Changing a nanobody against an Lrp/AsnC family regulator

The target was an Lrp/AsnC family transcriptional regulator from Euryarchaeota.

Target sequence: MIAFILCVVQPGTEEDVIEKISNMKNVIEVHELYGEYDMIVKVNVKELGELDILTSSIRRVPGVQMSSTMIKK

Starting nanobody, numbered sequentially along the chain: DVQLVESGGGLVQAGGSLRLSCAASGFTDPYHNMYWGRQAPGKGREWVSGIDGSGGTTAYASSVKGRFTISRDNAKNTLYLQMNNLKPEDTALYYCARESSSGYGKDDDYWGQGTQVTVSS

Predicted structure:
Amino acid sequence: MIAFILCVVQPGTEEDVIEKISNMKNVIEVHELYGEYDMIVKVNVKELGELDILTSSIRRVPGVQMSSTMIKK
Amino acid sequence: DVQLVESGGGLVQAGGSLRLSCAASGFTDPYHNMYWGRQAPGKGREWVSGIDGSGGTTAYASSVKGRFTISRDNAKNTLYLQMNNLKPEDTALYYCARESSSGYGKDDDYWGQGTQVTVSS
Repeated sequence: MIAFILCVVQPGTEEDVIEKISNMKNVIEVHELYGEYDMIVKVNVKELGELDILTSSIRRVPGVQMSSTMIKK
Repeated sequence: DVQLVESGGGLVQAGGSLRLSCAASGFTDPYHNMYWGRQAPGKGREWVSGIDGSGGTTAYASSVKGRFTISRDNAKNTLYLQMNNLKPEDTALYYCARESSSGYGKDDDYWGQGTQVTVSS
């Protein structure tokens, strides 16, 4: 199951946030964005519950201010 | 050295309950995500339930939701799984795991040896 997690990140923390998120289990890709969100994280998990835990982990990274999760149809 | 030791498995009749424990040692940081998995004979590993480092977020596989409760006691470095209303399909080797904080995520989690749970009909 593929999902995308859009993150708002505190200015000045982007490089550290990308490094930490990129090293997380089940994270496929991390990309910086221009616009309302600062990053998009592509993930692959087997259960929706795994997604909940992964988003909690992302939100705990210093610099991550908020996230919004979208599951690929 | 990192070590995870599961206990509390056994033989139980359907409808019964068991409480699994996982004692963790050798970790310098108690706040990593942890989870329970299981493996039935002839099947692959199945993620059962997870809990974040603080214990504030819990999640469950659809097959166990409403019957199993995960919890942790970070002061004791111990992970728990309360299993209620057990069914024969819950029969498996149950293992606890801790997510690694090191890079590249895949296949570098820490795993215990497992504790056998057998549910008779």

Nothing here was measured; every structure and every effect on binding was predicted.

In silico, the first candidate, G to D at position 105 in the binder's CDR3 loop, lowered affinity relative to the starting design. Neither version could be placed reliably on the target, so no contact explained the drop.

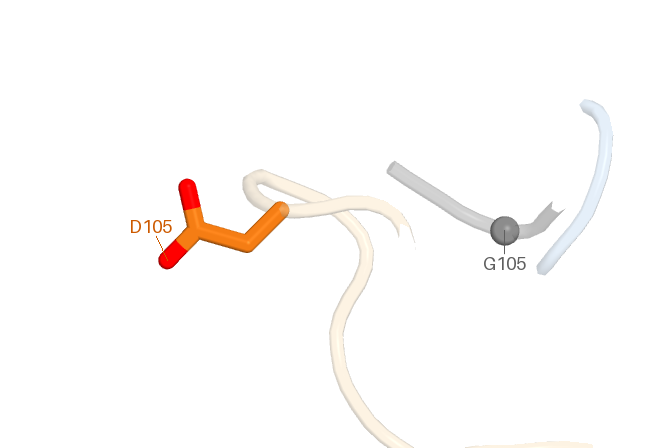
G to D at position 105, with the old side chain gray, the new one orange and no target residue (blue in close-ups) near enough to draw. Dashes in these pictures mark polar contacts in a single prediction; the text follows the consensus of the predictions, so the two can differ.

The candidate with T to S at position 57, in CDR2, underperformed the starting design in predicted binding. Serine kept the hydroxyl and gave up a methyl group, but without a dependable pose the cause stayed unknown.

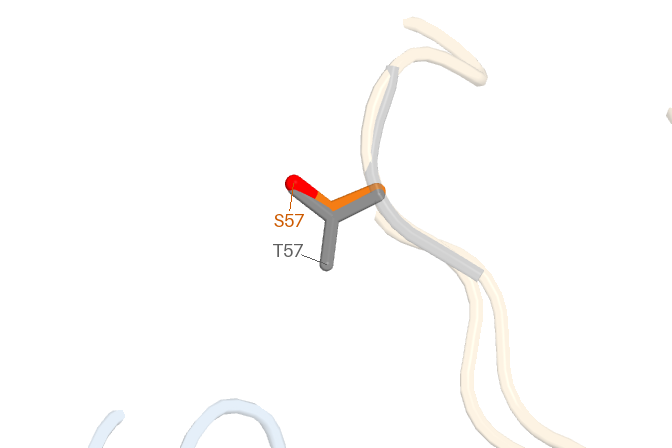
T to S at position 57, with no target residue close enough to draw.

With D to A at position 52 in CDR2, plus G to A at position 105 and D to S at position 109 in CDR3, predicted binding went down. Removing two negative charges left the placement uncertain, and the starting design remained the current lead.

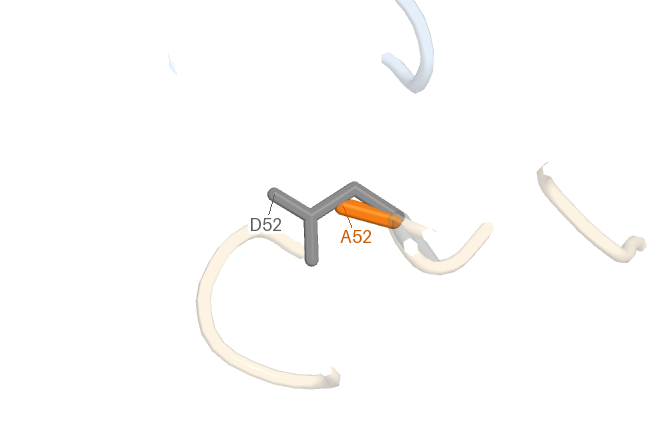
D to A at position 52, with no target residue close enough to draw.

When D to P at position 52, T to S at position 57 and G to N at position 105 were introduced, modelled binding weakened. Proline and the loss of glycine both restrict a backbone, but there were still no trustworthy contacts to interpret.

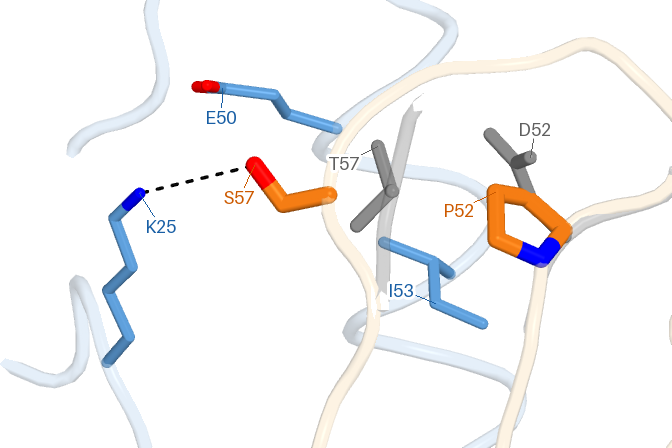
T to S at position 57 and D to P at position 52, with target K25, E50 and I53.

The form with P to S at position 30, I to A at position 51 and T to L at position 58 was predicted to bind better, and became the current lead. A credible pose emerged, with A51 of CDR2 grazing I53 on a target helix. Binder S30 in CDR1 and L58 in CDR2 made no consistent contact. The changes may have helped by reshaping the loops, though none was tested alone.

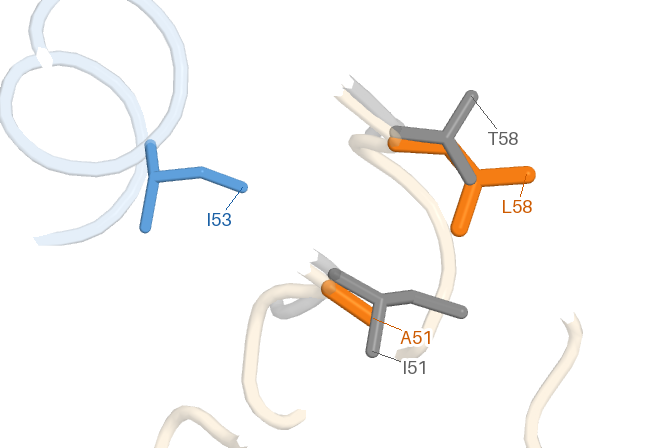
I to A at position 51 and T to L at position 58, with target I53.

In silico, D to F at position 29, G to A at position 53 and S to G at position 101 together raised affinity greatly, and this candidate became the current lead. Binder position 29 still had no stable contact, and position 53 still brushed target R60. In CDR3, G101 lightly met target N23 and M24, where serine had made no lasting contact, and binder E99 newly rested against target K25. Glycine's flexibility may have let CDR3 settle closer, but the credit belonged to the set.

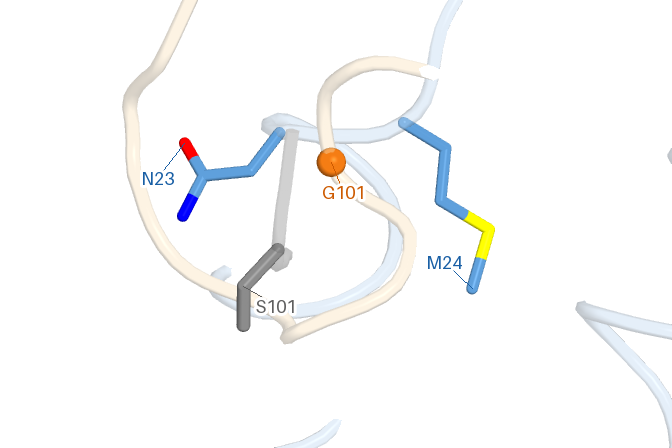
S to G at position 101, with target N23 and M24.

The candidate with Y to N at position 35, S to F at position 54 and E to M at position 99 fell far short of the current lead in predicted binding. Y35 of CDR1 had hydrogen-bonded to target K25, binder E99 had lain against that lysine, and S54 of CDR2 had grazed target R60. No reliable pose remained, perhaps because the lysine lost suitable partners or the phenylalanine was too bulky.

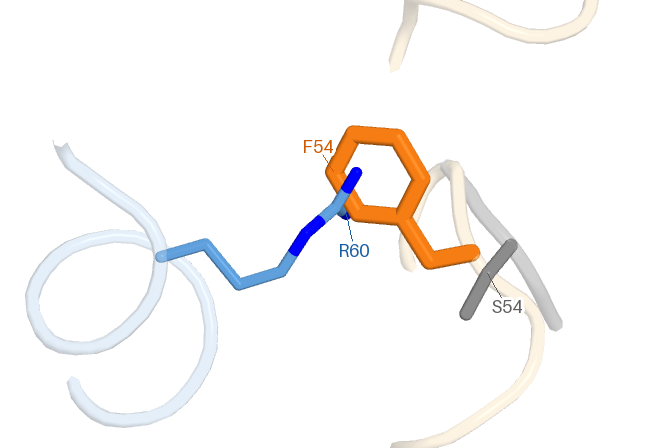
S to F at position 54, with target R60.

With Y to L at position 104, G to L at position 105 and D to M at position 109, computed binding dropped sharply. Binder Y104 had packed against target K20, G105 had skimmed target N23, and D109 had formed a salt bridge with target K25. The placement became uncertain. Methionine cannot pair with a positive charge, which plausibly contributed.

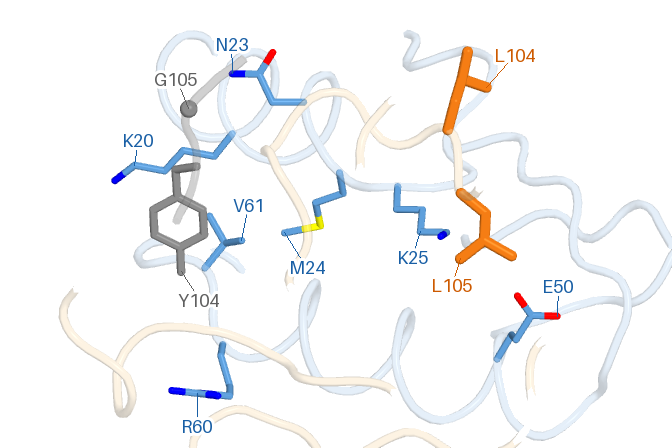
Y to L at position 104 and G to L at position 105, with target residues including K20, N23, M24 and K25.

When S to R at position 100, Y to T at position 104 and D to S at position 109 were introduced, predicted binding was greatly weakened. Binder S100 had lightly touched target N23, M24 and K25. The pose shifted, none of the new CDR3 residues held a contact, and target K25 lost both its salt bridge and its hydrogen bond with binder Y35. Adding positive charge while removing negative charge probably suited this lysine poorly.

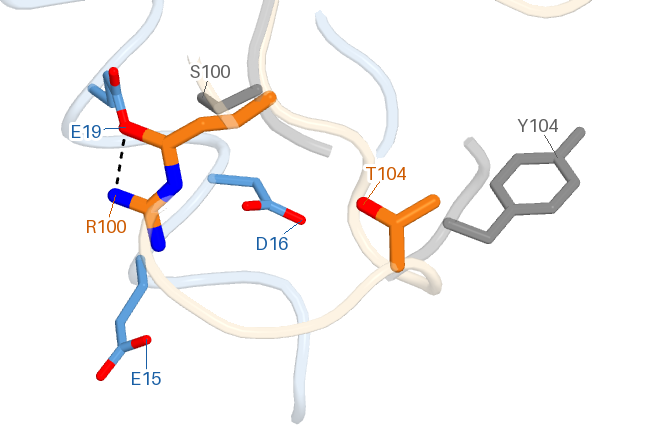
S to R at position 100 and Y to T at position 104, with target E15, D16 and E19.

The form with D to L at position 52, S to K at position 100 and G to D at position 105 was predicted to bind far worse than the current lead. It had no dependable pose. Binder D52 had hydrogen-bonded to target S56, which a leucine side chain cannot do, and the new lysine may also have repelled target K25.

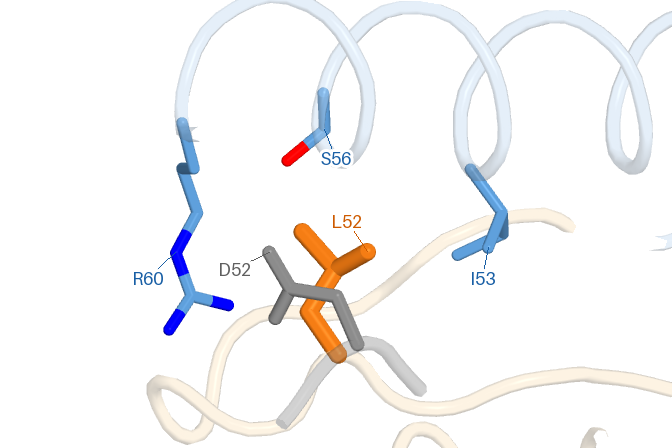
D to L at position 52, with target I53, S56 and R60.

In silico, E to W at position 99, K to S at position 106 and D to Q at position 109 lowered affinity steeply. Both acidic CDR3 residues had lain against target K25, while binder K106 had brushed target N23. The candidate could no longer be placed with confidence, possibly because neither tryptophan nor glutamine offered the target lysine an opposite charge.

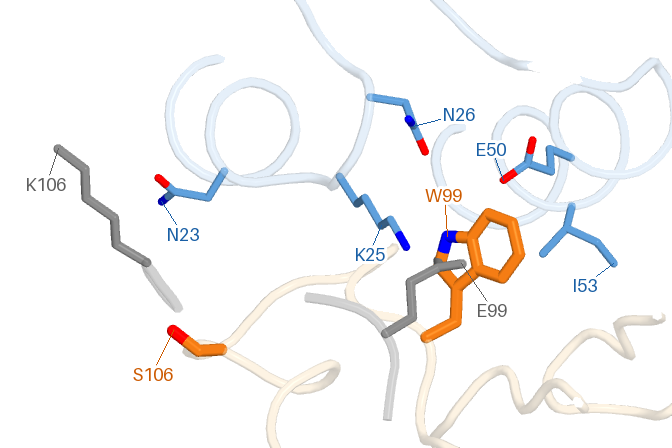
E to W at position 99 and K to S at position 106, with target N23, K25, N26, E50 and I53.

The candidate with S to A at position 100, Y to N at position 104 and D to E at position 109 roughly matched the current lead in predicted binding, and the changes were not kept. Binder E109 preserved the packing and salt bridge with target K25. Binder A100 packed against that lysine and formed a backbone-to-backbone hydrogen bond with it, while binder Y35 and K106 gained packing against target K25 and N23 respectively. Binder N104, however, only grazed target K20, so gains and losses may have cancelled.

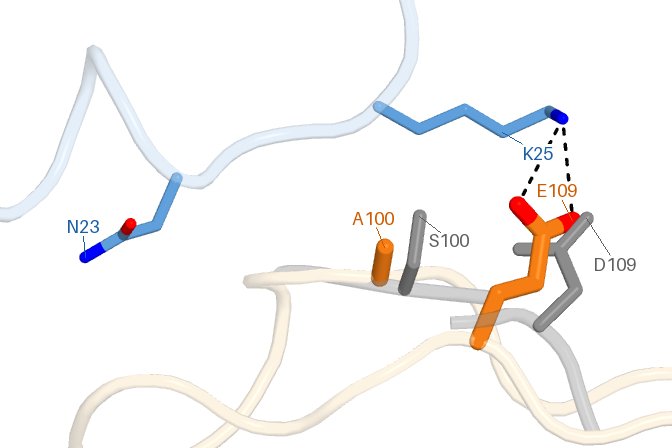
S to A at position 100 and D to E at position 109, with target N23 and K25.

With Y to E at position 35, T to Y at position 57 and Y to N at position 104, modelled binding went far down. Binder T57 had nestled against target I53 and S56 and hydrogen-bonded to the serine. No credible pose survived. A tyrosine ring may have been too large for that spot on the helix, and glutamate at position 35 may not have reached target K25 as the longer tyrosine had.

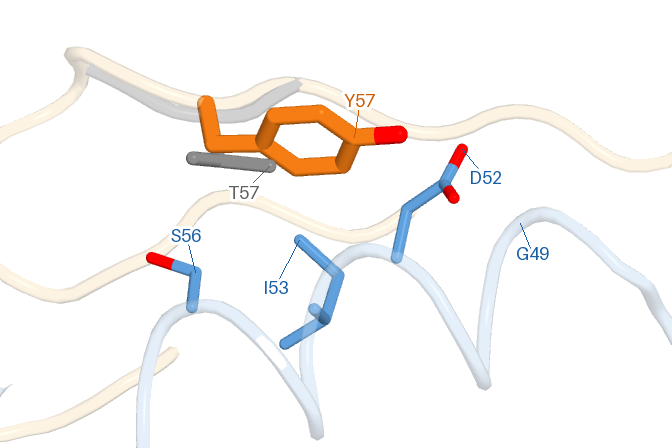
T to Y at position 57, with target G49, D52, I53 and S56.

When Y to I at position 35, A to K at position 51 and D to E at position 109 were introduced, computed binding was severely weakened and the pose became unreliable. Glutamate at position 109 had been tolerated in another combination, so suspicion fell on the other two changes. Isoleucine could not replace the hydrogen bond to target K25, and lysine put a long, charged side chain where alanine had just met the hydrophobic target I53.

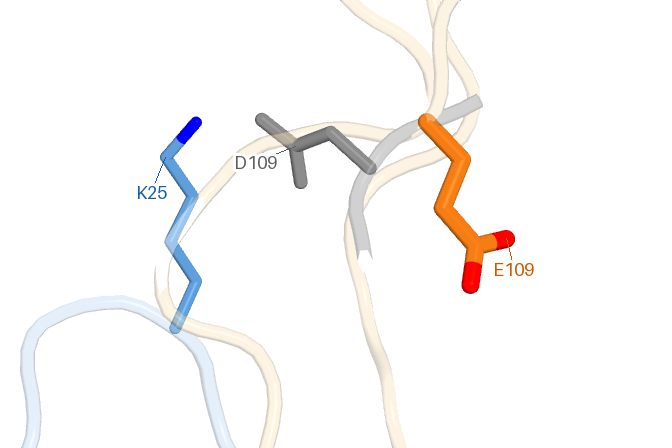
D to E at position 109, with target K25.

The form with G to A at position 50 was predicted to perform far worse than the current lead. This CDR2 glycine had only skimmed target I53, yet one added methyl group left the placement uncertain. The position probably had no room for a side chain, or needed a backbone shape that glycine adopts more easily.

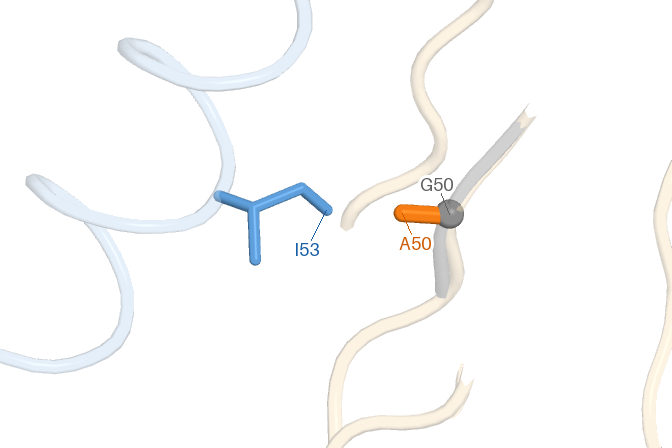
G to A at position 50, with target I53.

In silico, D to L at position 52, now on its own, lowered affinity greatly. The hydrogen-bonding partner of target S56 was gone, and so was any dependable pose. This change was therefore enough for a large predicted loss without its earlier companions, which suggested that the polar contact helped hold CDR2 on the helix.

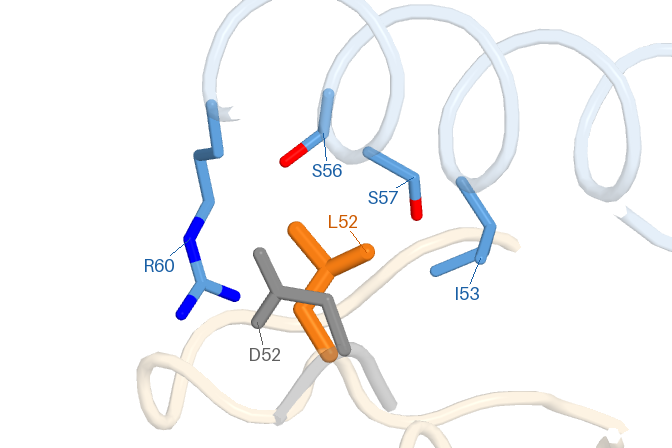
D to L at position 52, with target I53, S56, S57 and R60.

The candidate with K to R at position 106 underperformed the current lead by a wide margin in predicted binding. The binder's lysine had made only glancing contact with target N23, and arginine kept the charge, yet no trustworthy pose remained. The contacts did not explain so large an effect.

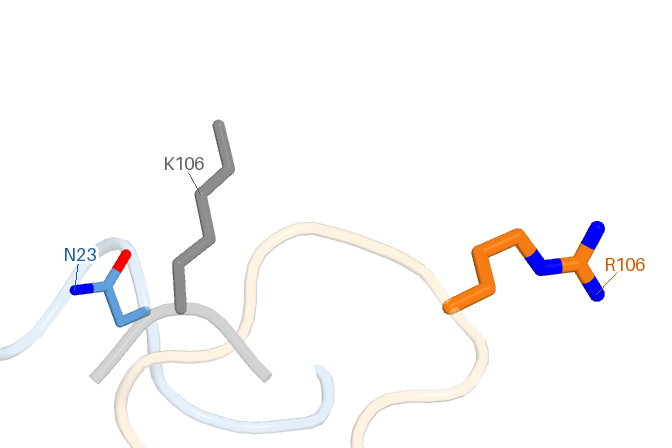
K to R at position 106, with target N23.

With G to D at position 105 applied alone to the current lead, predicted binding went up, and the change was kept. Aspartate brushed target N23 just as glycine had, so its contacts did not account for the gain. The same change had been unfavorable in the starting design, so its effect apparently depended on the surrounding sequence, and the changes at positions 52 and 100 had probably masked it when the three came together.

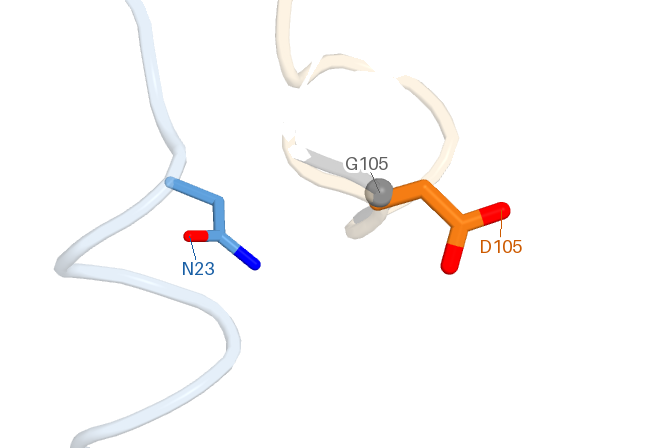
G to D at position 105, with target N23.

This last candidate was the best overall, with a confidently modelled interface and predicted binding far better than that of the starting design. It carried P to S at position 30, I to A at position 51 and T to L at position 58; then D to F at position 29, G to A at position 53 and S to G at position 101; and finally G to D at position 105.

Final nanobody: DVQLVESGGGLVQAGGSLRLSCAASGFTFSYHNMYWGRQAPGKGREWVSGADASGGTLAYASSVKGRFTISRDNAKNTLYLQMNNLKPEDTALYYCARESGSGYDKDDDYWGQGTQVTVSS

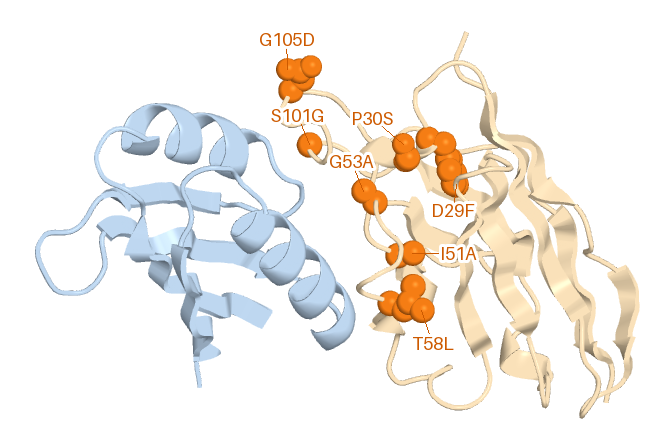
The whole final complex, with the target pale blue, the binder pale orange and the side chains that differ from the start as orange spheres.

The predictions favored a binder that surrounded target K25 with acidic and hydrogen-bonding partners. Binder D109 supplied the salt bridge, a role glutamate also filled in one combination, while E99 packed against the lysine and Y35 hydrogen-bonded to it. Nearby, the large aromatic Y104 of the binder lay against target K20, M24, V61 and P62 and made a backbone hydrogen bond with target N23. None of these binder positions was changed alone, so their separate worth remained an inference.

Along the target helix from G49 to R60, the predictions favored compact side chains in CDR2: glycine at position 50, aspartate at position 52 to hydrogen-bond with target S56, and threonine at position 57 against target I53 and S56. Several binder residues that were never varied completed the interface. N33 hydrogen-bonded to target S57, A59 rested on target G49 and I53, framework W47 covered target E47, G49 and E50, and framework A61 and S62 met target E47.

The models disfavored even an alanine at binder position 50, as well as leucine at position 52 and arginine at position 106. On the weaker evidence of combined changes, they also argued against bulky residues at positions 51, 54 and 57, positive charge at position 100, replacing the tyrosine at position 35, and neutralizing the acidic pair at positions 99 and 109.